Student: The target is a DUF4178 domain-containing protein from Micromonosporaceae, possibly just one domain of it, and the binder is a nanobody.

Target sequence: MDMLIGCRLAAVTRLAWHWPGDPVDLTTGPVHLVVDDGRGLLFDGRSDWSLTIVPTDPGDEGWRSAYDYGYDGGRWVGRDASGEEPFASVIAGVLSGWNPEHDEVGQLVGGTLHVGDRAVRLGLWEGEVISYAAGRG

Starting design: EVQLLESGGGLVQPGGSLRLSCAASGRIDIIRAMAWFRQAPGKERELVSEIDAAGITYYADSVKGRFTISRDNSKNTLYLQMNSLKPEDTAVYYCNATFRLGGGRVQYWGQGTLVTVSS

Computed backbone of the complex, before any changes:
Amino acid sequence: MDMLIGCRLAAVTRLAWHWPGDPVDLTTGPVHLVVDDGRGLLFDGRSDWSLTIVPTDPGDEGWRSAYDYGYDGGRWVGRDASGEEPFASVIAGVLSGWNPEHDEVGQLVGGTLHVGDRAVRLGLWEGEVISYAAGRG
Amino acid sequence: EVQLLESGGGLVQPGGSLRLSCAASGRIDIIRAMAWFRQAPGKERELVSEIDAAGITYYADSVKGRFTISRDNSKNTLYLQMNSLKPEDTAVYYCNATFRLGGGRVQYWGQGTLVTVSS
């Protein structure tokens, strides 16, 4: 995380599971952030429902292979989430901080990403990444 | 349905080594991560190590450098190589497989295999 402080948030990709005939659920799923030099961070959940943050190299799409599967017609759908809240209000801003949230046994379960004077909170709901705008400060 | 069968547990002396295996069967095409958990008497079950479909691994701090997780996709078998074993590694070790469907995860558990580290 600290290596990306000072970089400009360039893009956000989000994955959602989609069943044919249903609307795509845009509120949960893995989040991939990319800064202006192409480095990224993939936010996802571990089997114990703790948060994992995995760095990705510029131009490396290998992280997508974990989501390249289907079941009974359903599949992961990746999308540009840069224009979706909460990310739309922070895109093109400079990453200025990360405040992790830990549970009572010290496991990482979320955090607040500071971008300029704004913030996005990332957390987990039943092992899946959720996101929402956080207050200033 | 996914079925998981652990093997390889037993009694071993401190400093010794043991390899756990977990054979997966059933709807294994939907498994996106596999893991080892352990539960010592009187303690909560804890994540020991995990490997996802992309081969990215995780290790708890207490086992890092001593344990190695791996998966043989041709055999649908998960392994845990345990070296430099200590008495505090004594626990029932459980295999876990995670199947992901949109906004949720379905987890499957084996019945466990006992590892005892004692002189």

How does the starting design sit on the target?

Tutor: All the structures and outcomes here are computed predictions, and none is an experimental measurement. Numbering is sequential along each chain, with no antibody scheme.

The binder's CDR3 offers R100 and R105 to the target's acidic D44 and E128, while its L101 rests against the target's aromatic W17, W19 and Y71. CDR1 leans on the target's Y69 and Y71. CDR2 and the framework residues F37 and L47 gather around the target's R46, S47 and D48, and CDR2 also reaches A66 in a target helix.

Student: What does N96S in CDR3 do?

Tutor: It ranks about level with the starting design, which stays the parent, the design that mutations are made from. N96 only grazes the target's S47, and serine makes no lasting contact, so this exchange of small polar side chains seems to matter little.

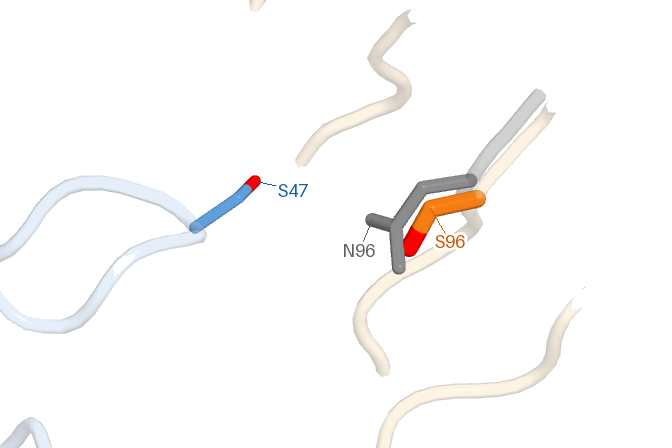
N96S beside the target's S47, with the old side chain gray, the new one orange and target residues blue. The close-ups each come from a single predicted structure, whose polar contacts are dashed; a bond that most other predictions lack is treated as absent in the text.

Student: And Y58Q in CDR2?

Tutor: That design is a poorer predicted binder, so Y58 stays. The tyrosine lies against the target's R46, and a flat ring is a good partner for arginine. Glutamine has no such face, but the prediction cannot place this design reliably, so lost packing is only an inference.

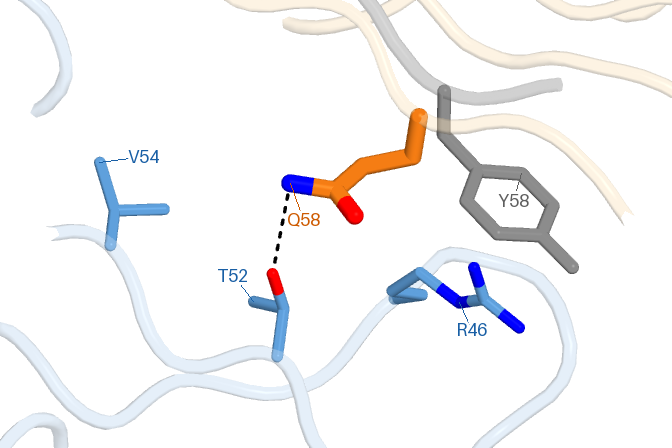
Y58Q with the target's R46, T52 and V54.

Student: What about A33R in CDR1 together with L101V in CDR3?

Tutor: The pair comes out far ahead and becomes the parent. A33 hardly reaches the target's S47, whereas R33 forms a salt bridge with the target's D44 and a hydrogen bond to its Y67. V101 covers the same target aromatics as leucine: W17, W19 and Y71.

Elsewhere, the binder's R32 and D52 settle against the target's A66, and R32 bonds to the backbone of the target's D68. In exchange, the binder's I30, R100 and R105 lose their respective contacts with the target's Y71, W76 and D44. This design alone cannot divide the credit between the mutations.

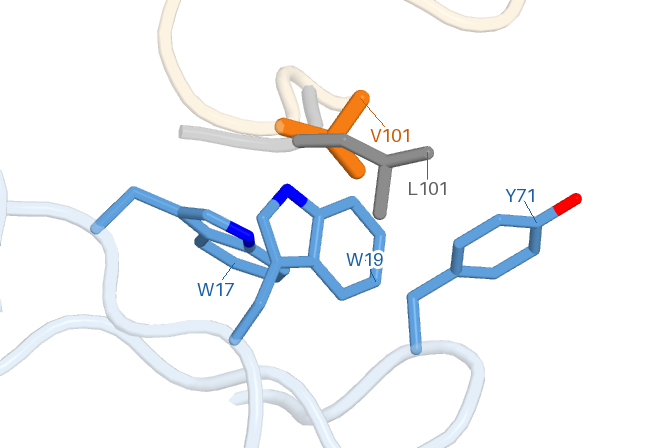
L101V against the target's W17, W19 and Y71.

Student: What happens with R33A, keeping V101?

Tutor: It ranks far lower and is dropped. Alanine cannot supply arginine's links to the target's D44 and Y67, and no dependable binding arrangement emerges. So V101 alone does not deliver the previous gain, and the mutation at position 33 matters.

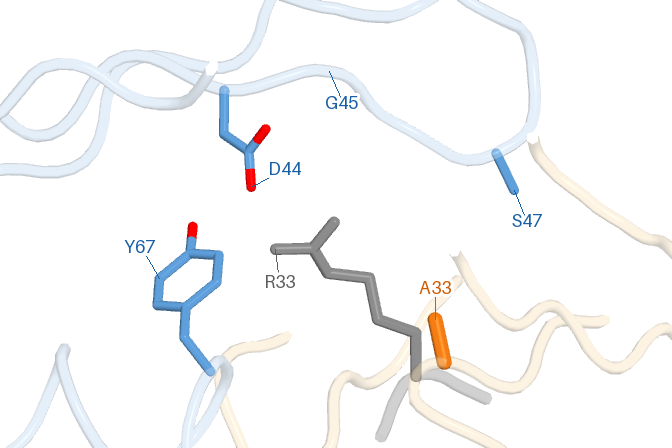
R33A with the target's D44, G45, S47 and Y67.

Student: And R33L?

Tutor: Leucine gives a better predicted binder, which is the new parent. The salt bridge to the target's D44 and the bond to its Y67 go, and L33 sits against the target's S47 instead. The contacts recently gained by the binder's R32 and D52 also go. However, its I30 returns to the target's Y71, and its R105 gains hydrogen bonds to the target backbone at G45 and R46.

Position 33 therefore needs no charge. Leucine may fill the space in a way that lets the neighbouring loops sit well.

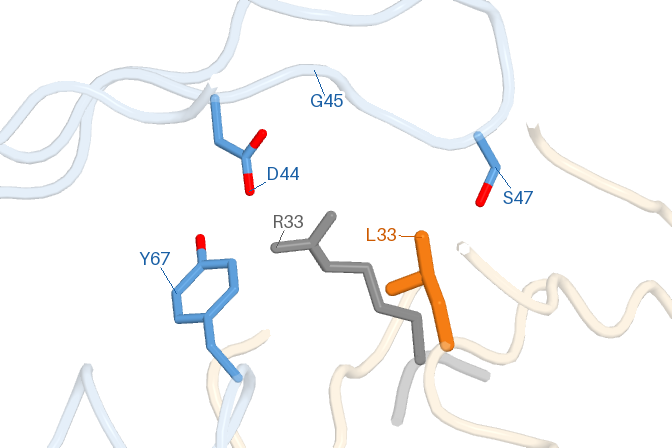
R33L near the target's D44, G45, S47 and Y67.

Student: How does D52N in CDR2 fare?

Tutor: It ranks higher, so the parent now carries L33, N52 and V101. D52 only brushes the target's A66, while N52 rests against it. The binder's A54 also gains the target's W63, although L33 eases away from the target's S47. Asparagine has nearly aspartate's shape without its charge, which plausibly suits this nonpolar part of the helix.

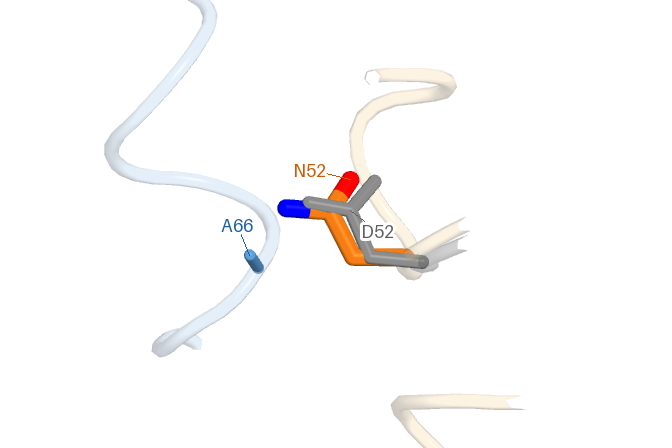
D52N beside the target's A66.

Student: What does L33R do in this parent?

Tutor: It falls far behind, and L33 stays. Leucine's faint touch on the target's S47 gives way to a salt bridge with its D44 and a bond to its G45 backbone. Yet the binder's R32 loses its bond to the target's S65 backbone, and the binder's A54 and Q107 come off the target's A66 and W49. An attractive salt bridge apparently does not repay the disruption around it.

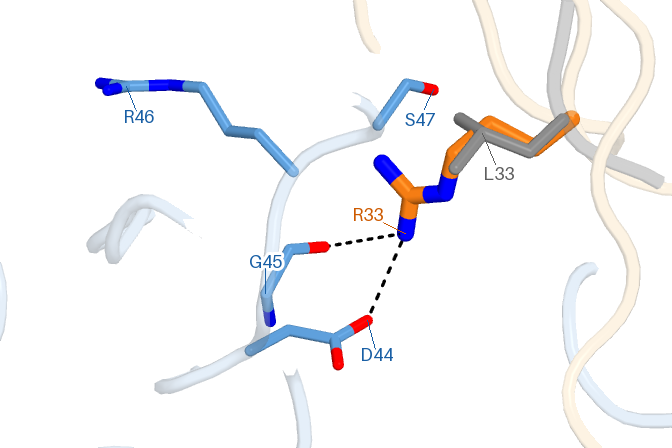
L33R with the target's D44, G45, R46 and S47.

Student: How about T98D in CDR3?

Tutor: That is far inferior by the score and is not kept. Both side chains merely skim the target's S47. The losses lie elsewhere: the binder's R105 gives up packing on the target's G45 and a bond to its G127 backbone, and the binder's R32 lets go of the target's S65. Added negative charge may be unwelcome near an acidic site, or may distract the CDR3 arginines.

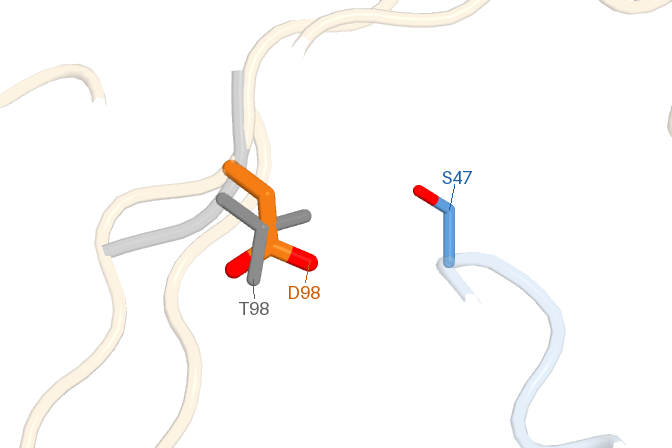
T98D next to the target's S47.

Student: And E50T in CDR2?

Tutor: It is a much poorer predicted binder, so E50 remains. Glutamate lies along the target's R46 and hydrogen bonds to both the side chain and backbone of its S47. Threonine is probably too short to do the same, although this design's placement is too uncertain to show its contacts.

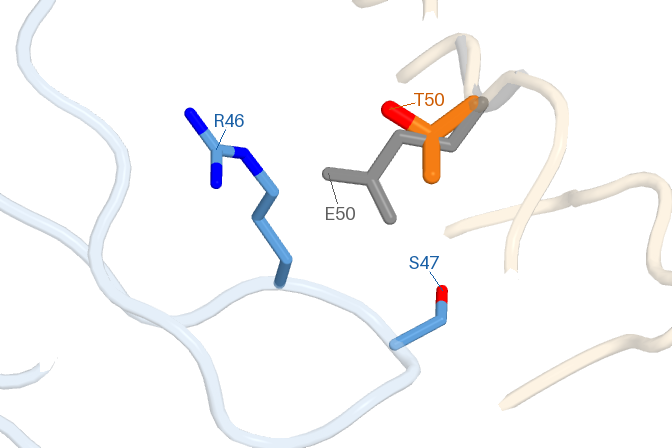
E50T laid onto the parent's pose, with the target's R46 and S47.

Student: What comes of Y58M?

Tutor: It ranks lower, and the parent keeps tyrosine. Methionine still lies against the target's R46 and even adds its T52, so touching more residues is not enough. With glutamine also behind, the likely preference here is for an aromatic ring against that arginine.

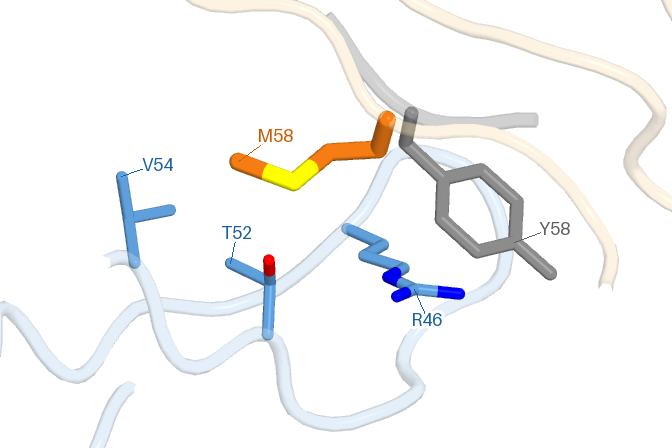
Y58M alongside the target's R46, T52 and V54.

Student: What about A54V in CDR2?

Tutor: It comes out behind and is set aside. Alanine fits against the target's W63 and A66, whereas valine meets S65 and A66. The binder's R32, N52 and I56 lose their respective contacts with the target's S65, A66 and W63. The branched side chain seems to wedge its neighbours away from the helix.

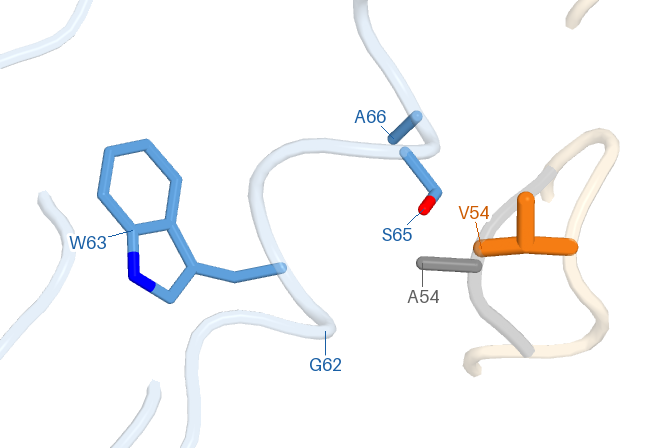
A54V with the target's G62, W63, S65 and A66.

Student: How does L33Y compare with the parent?

Tutor: It ranks far lower, so leucine stays. Despite its size, tyrosine has only the same glancing contact with the target's S47. Meanwhile the binder's R32 loses its bond to the target's S65, and the binder's R105 loses both bonding and packing at the target's G45. The ring may be too bulky for the surrounding loops.

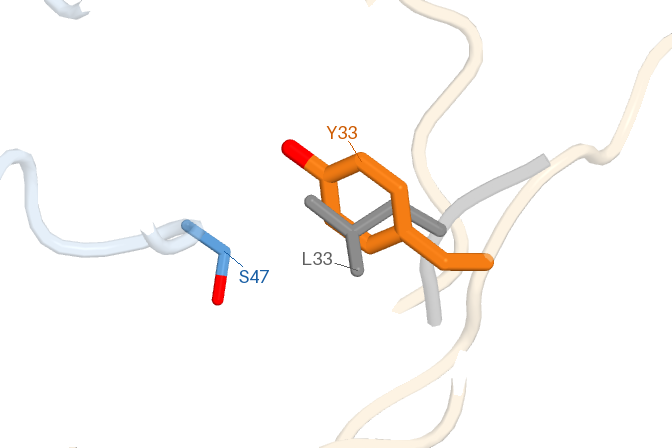
L33Y beside the target's S47.

Student: And R27S in CDR1 combined with R105L in CDR3?

Tutor: That design is far inferior by the score, and neither mutation is carried forward. R27 only grazes the target's Y71, and serine holds no stable contact. R105 bridges to the target's D44 and E128, bonds to its backbone at G45, R46 and G127, and lies against G45, W49 and G127. Leucine retains only the W49 packing.

The binder's F99 and R100 gain contacts with the target's Y69 and G127, but its N52 and A54 leave the helix. R105L is the likelier cause, though the pair does not isolate it.

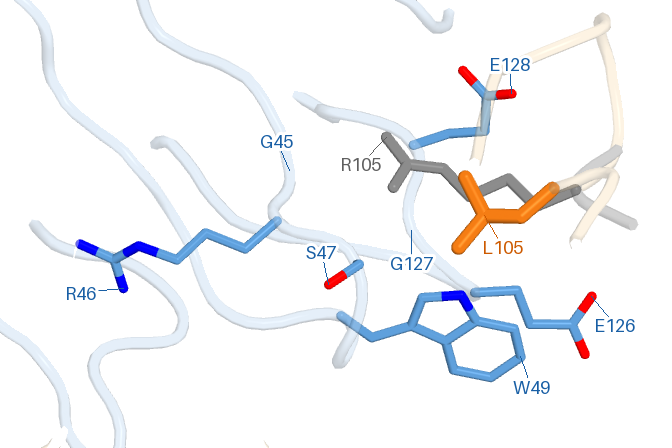
R105L among the target's G45, R46, S47, W49, E126, G127 and E128.

Student: What does R105I do by itself?

Tutor: It comes out far behind, so R105 is retained. Isoleucine rests on the target's W49 and G127 but cannot make arginine's salt bridges or side-chain hydrogen bonds. The binder's R32, A54 and Q107 also lose the target's S65, W63 and W49, respectively. Replacing R105 is thus enough for a large drop, which suggests that packing cannot stand in for its charged tip.

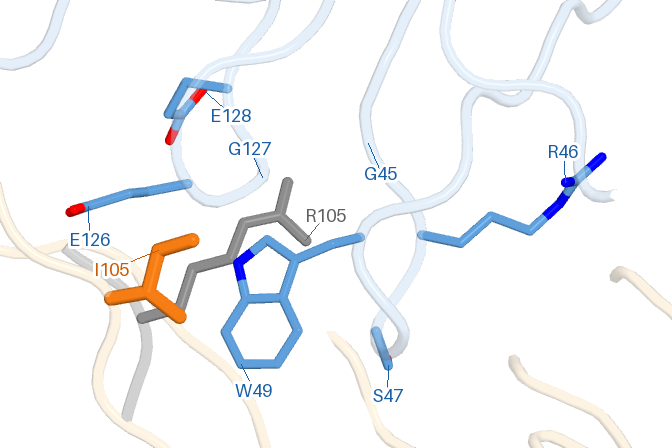
R105I among the target's G45, R46, S47, W49, E126, G127 and E128.

Student: And L33A?

Tutor: Alanine makes a much poorer predicted binder, with no trustworthy placement, and the parent stands. Leucine's marginal contact with the target's S47 does not explain so large an effect. Since alanine, arginine and tyrosine all trail it, a medium-sized nonpolar side chain may best support the binder's own loops.

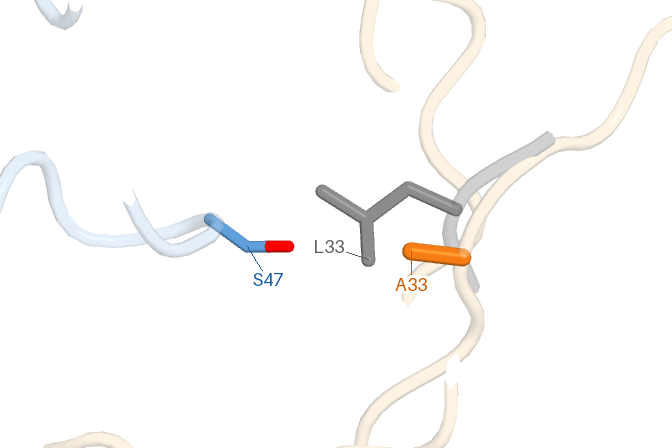
L33A near the target's S47.

Student: What does T98A do?

Tutor: It ranks far lower, and T98 is kept. Threonine's light touch on the target's S47 disappears, and the binder's F37, L47 and N52 lose the target's D48, R46 and A66, respectively. Both neutral alanine and charged aspartate fall far behind, so charge cannot be the whole explanation. Threonine may help to hold CDR3 in shape.

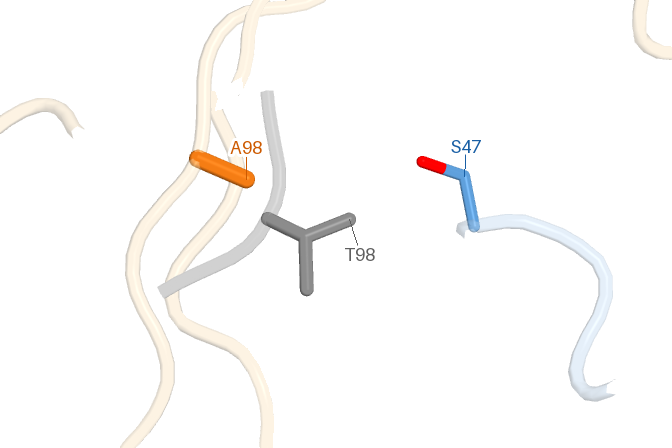
T98A beside the target's S47.

Student: Which design is best overall?

Tutor: The one carrying A33L, D52N and L101V. It ranks far above the start, and its predicted interface is moderately confident.

Final design: EVQLLESGGGLVQPGGSLRLSCAASGRIDIIRLMAWFRQAPGKERELVSEINAAGITYYADSVKGRFTISRDNSKNTLYLQMNSLKPEDTAVYYCNATFRVGGGRVQYWGQGTLVTVSS

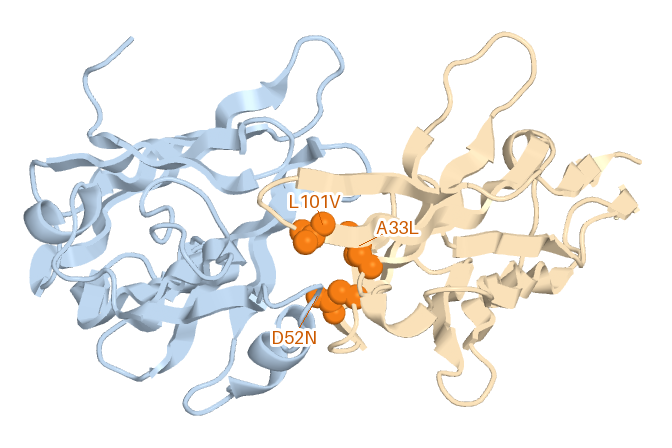
The whole final complex, with the target pale blue, the binder pale orange and the side chains that differ from the start as orange spheres.

Student: So what does this target want from a binder?

Tutor: The predictions favor arginines at binder positions 100 and 105 facing the target's D44 and E128, though only R105 is tested by mutation. Around the target's R46 and S47, they favor the long hydrogen-bonding reach of the binder's E50 and the ring of its Y58. Against the target's helix, they prefer neutral asparagine at binder position 52 and small alanine at 54. The target's W17, W19 and Y71 take a nonpolar side chain from position 101, with no clear verdict between valine and leucine.

They also favor the binder's L33 and T98, although both scarcely touch the target. The things to avoid are a tiny, aromatic or positively charged residue at 33, aspartate or alanine at 98, a shorter side chain at 50, extra bulk at 54, loss of the ring at 58 and a purely nonpolar replacement at 105.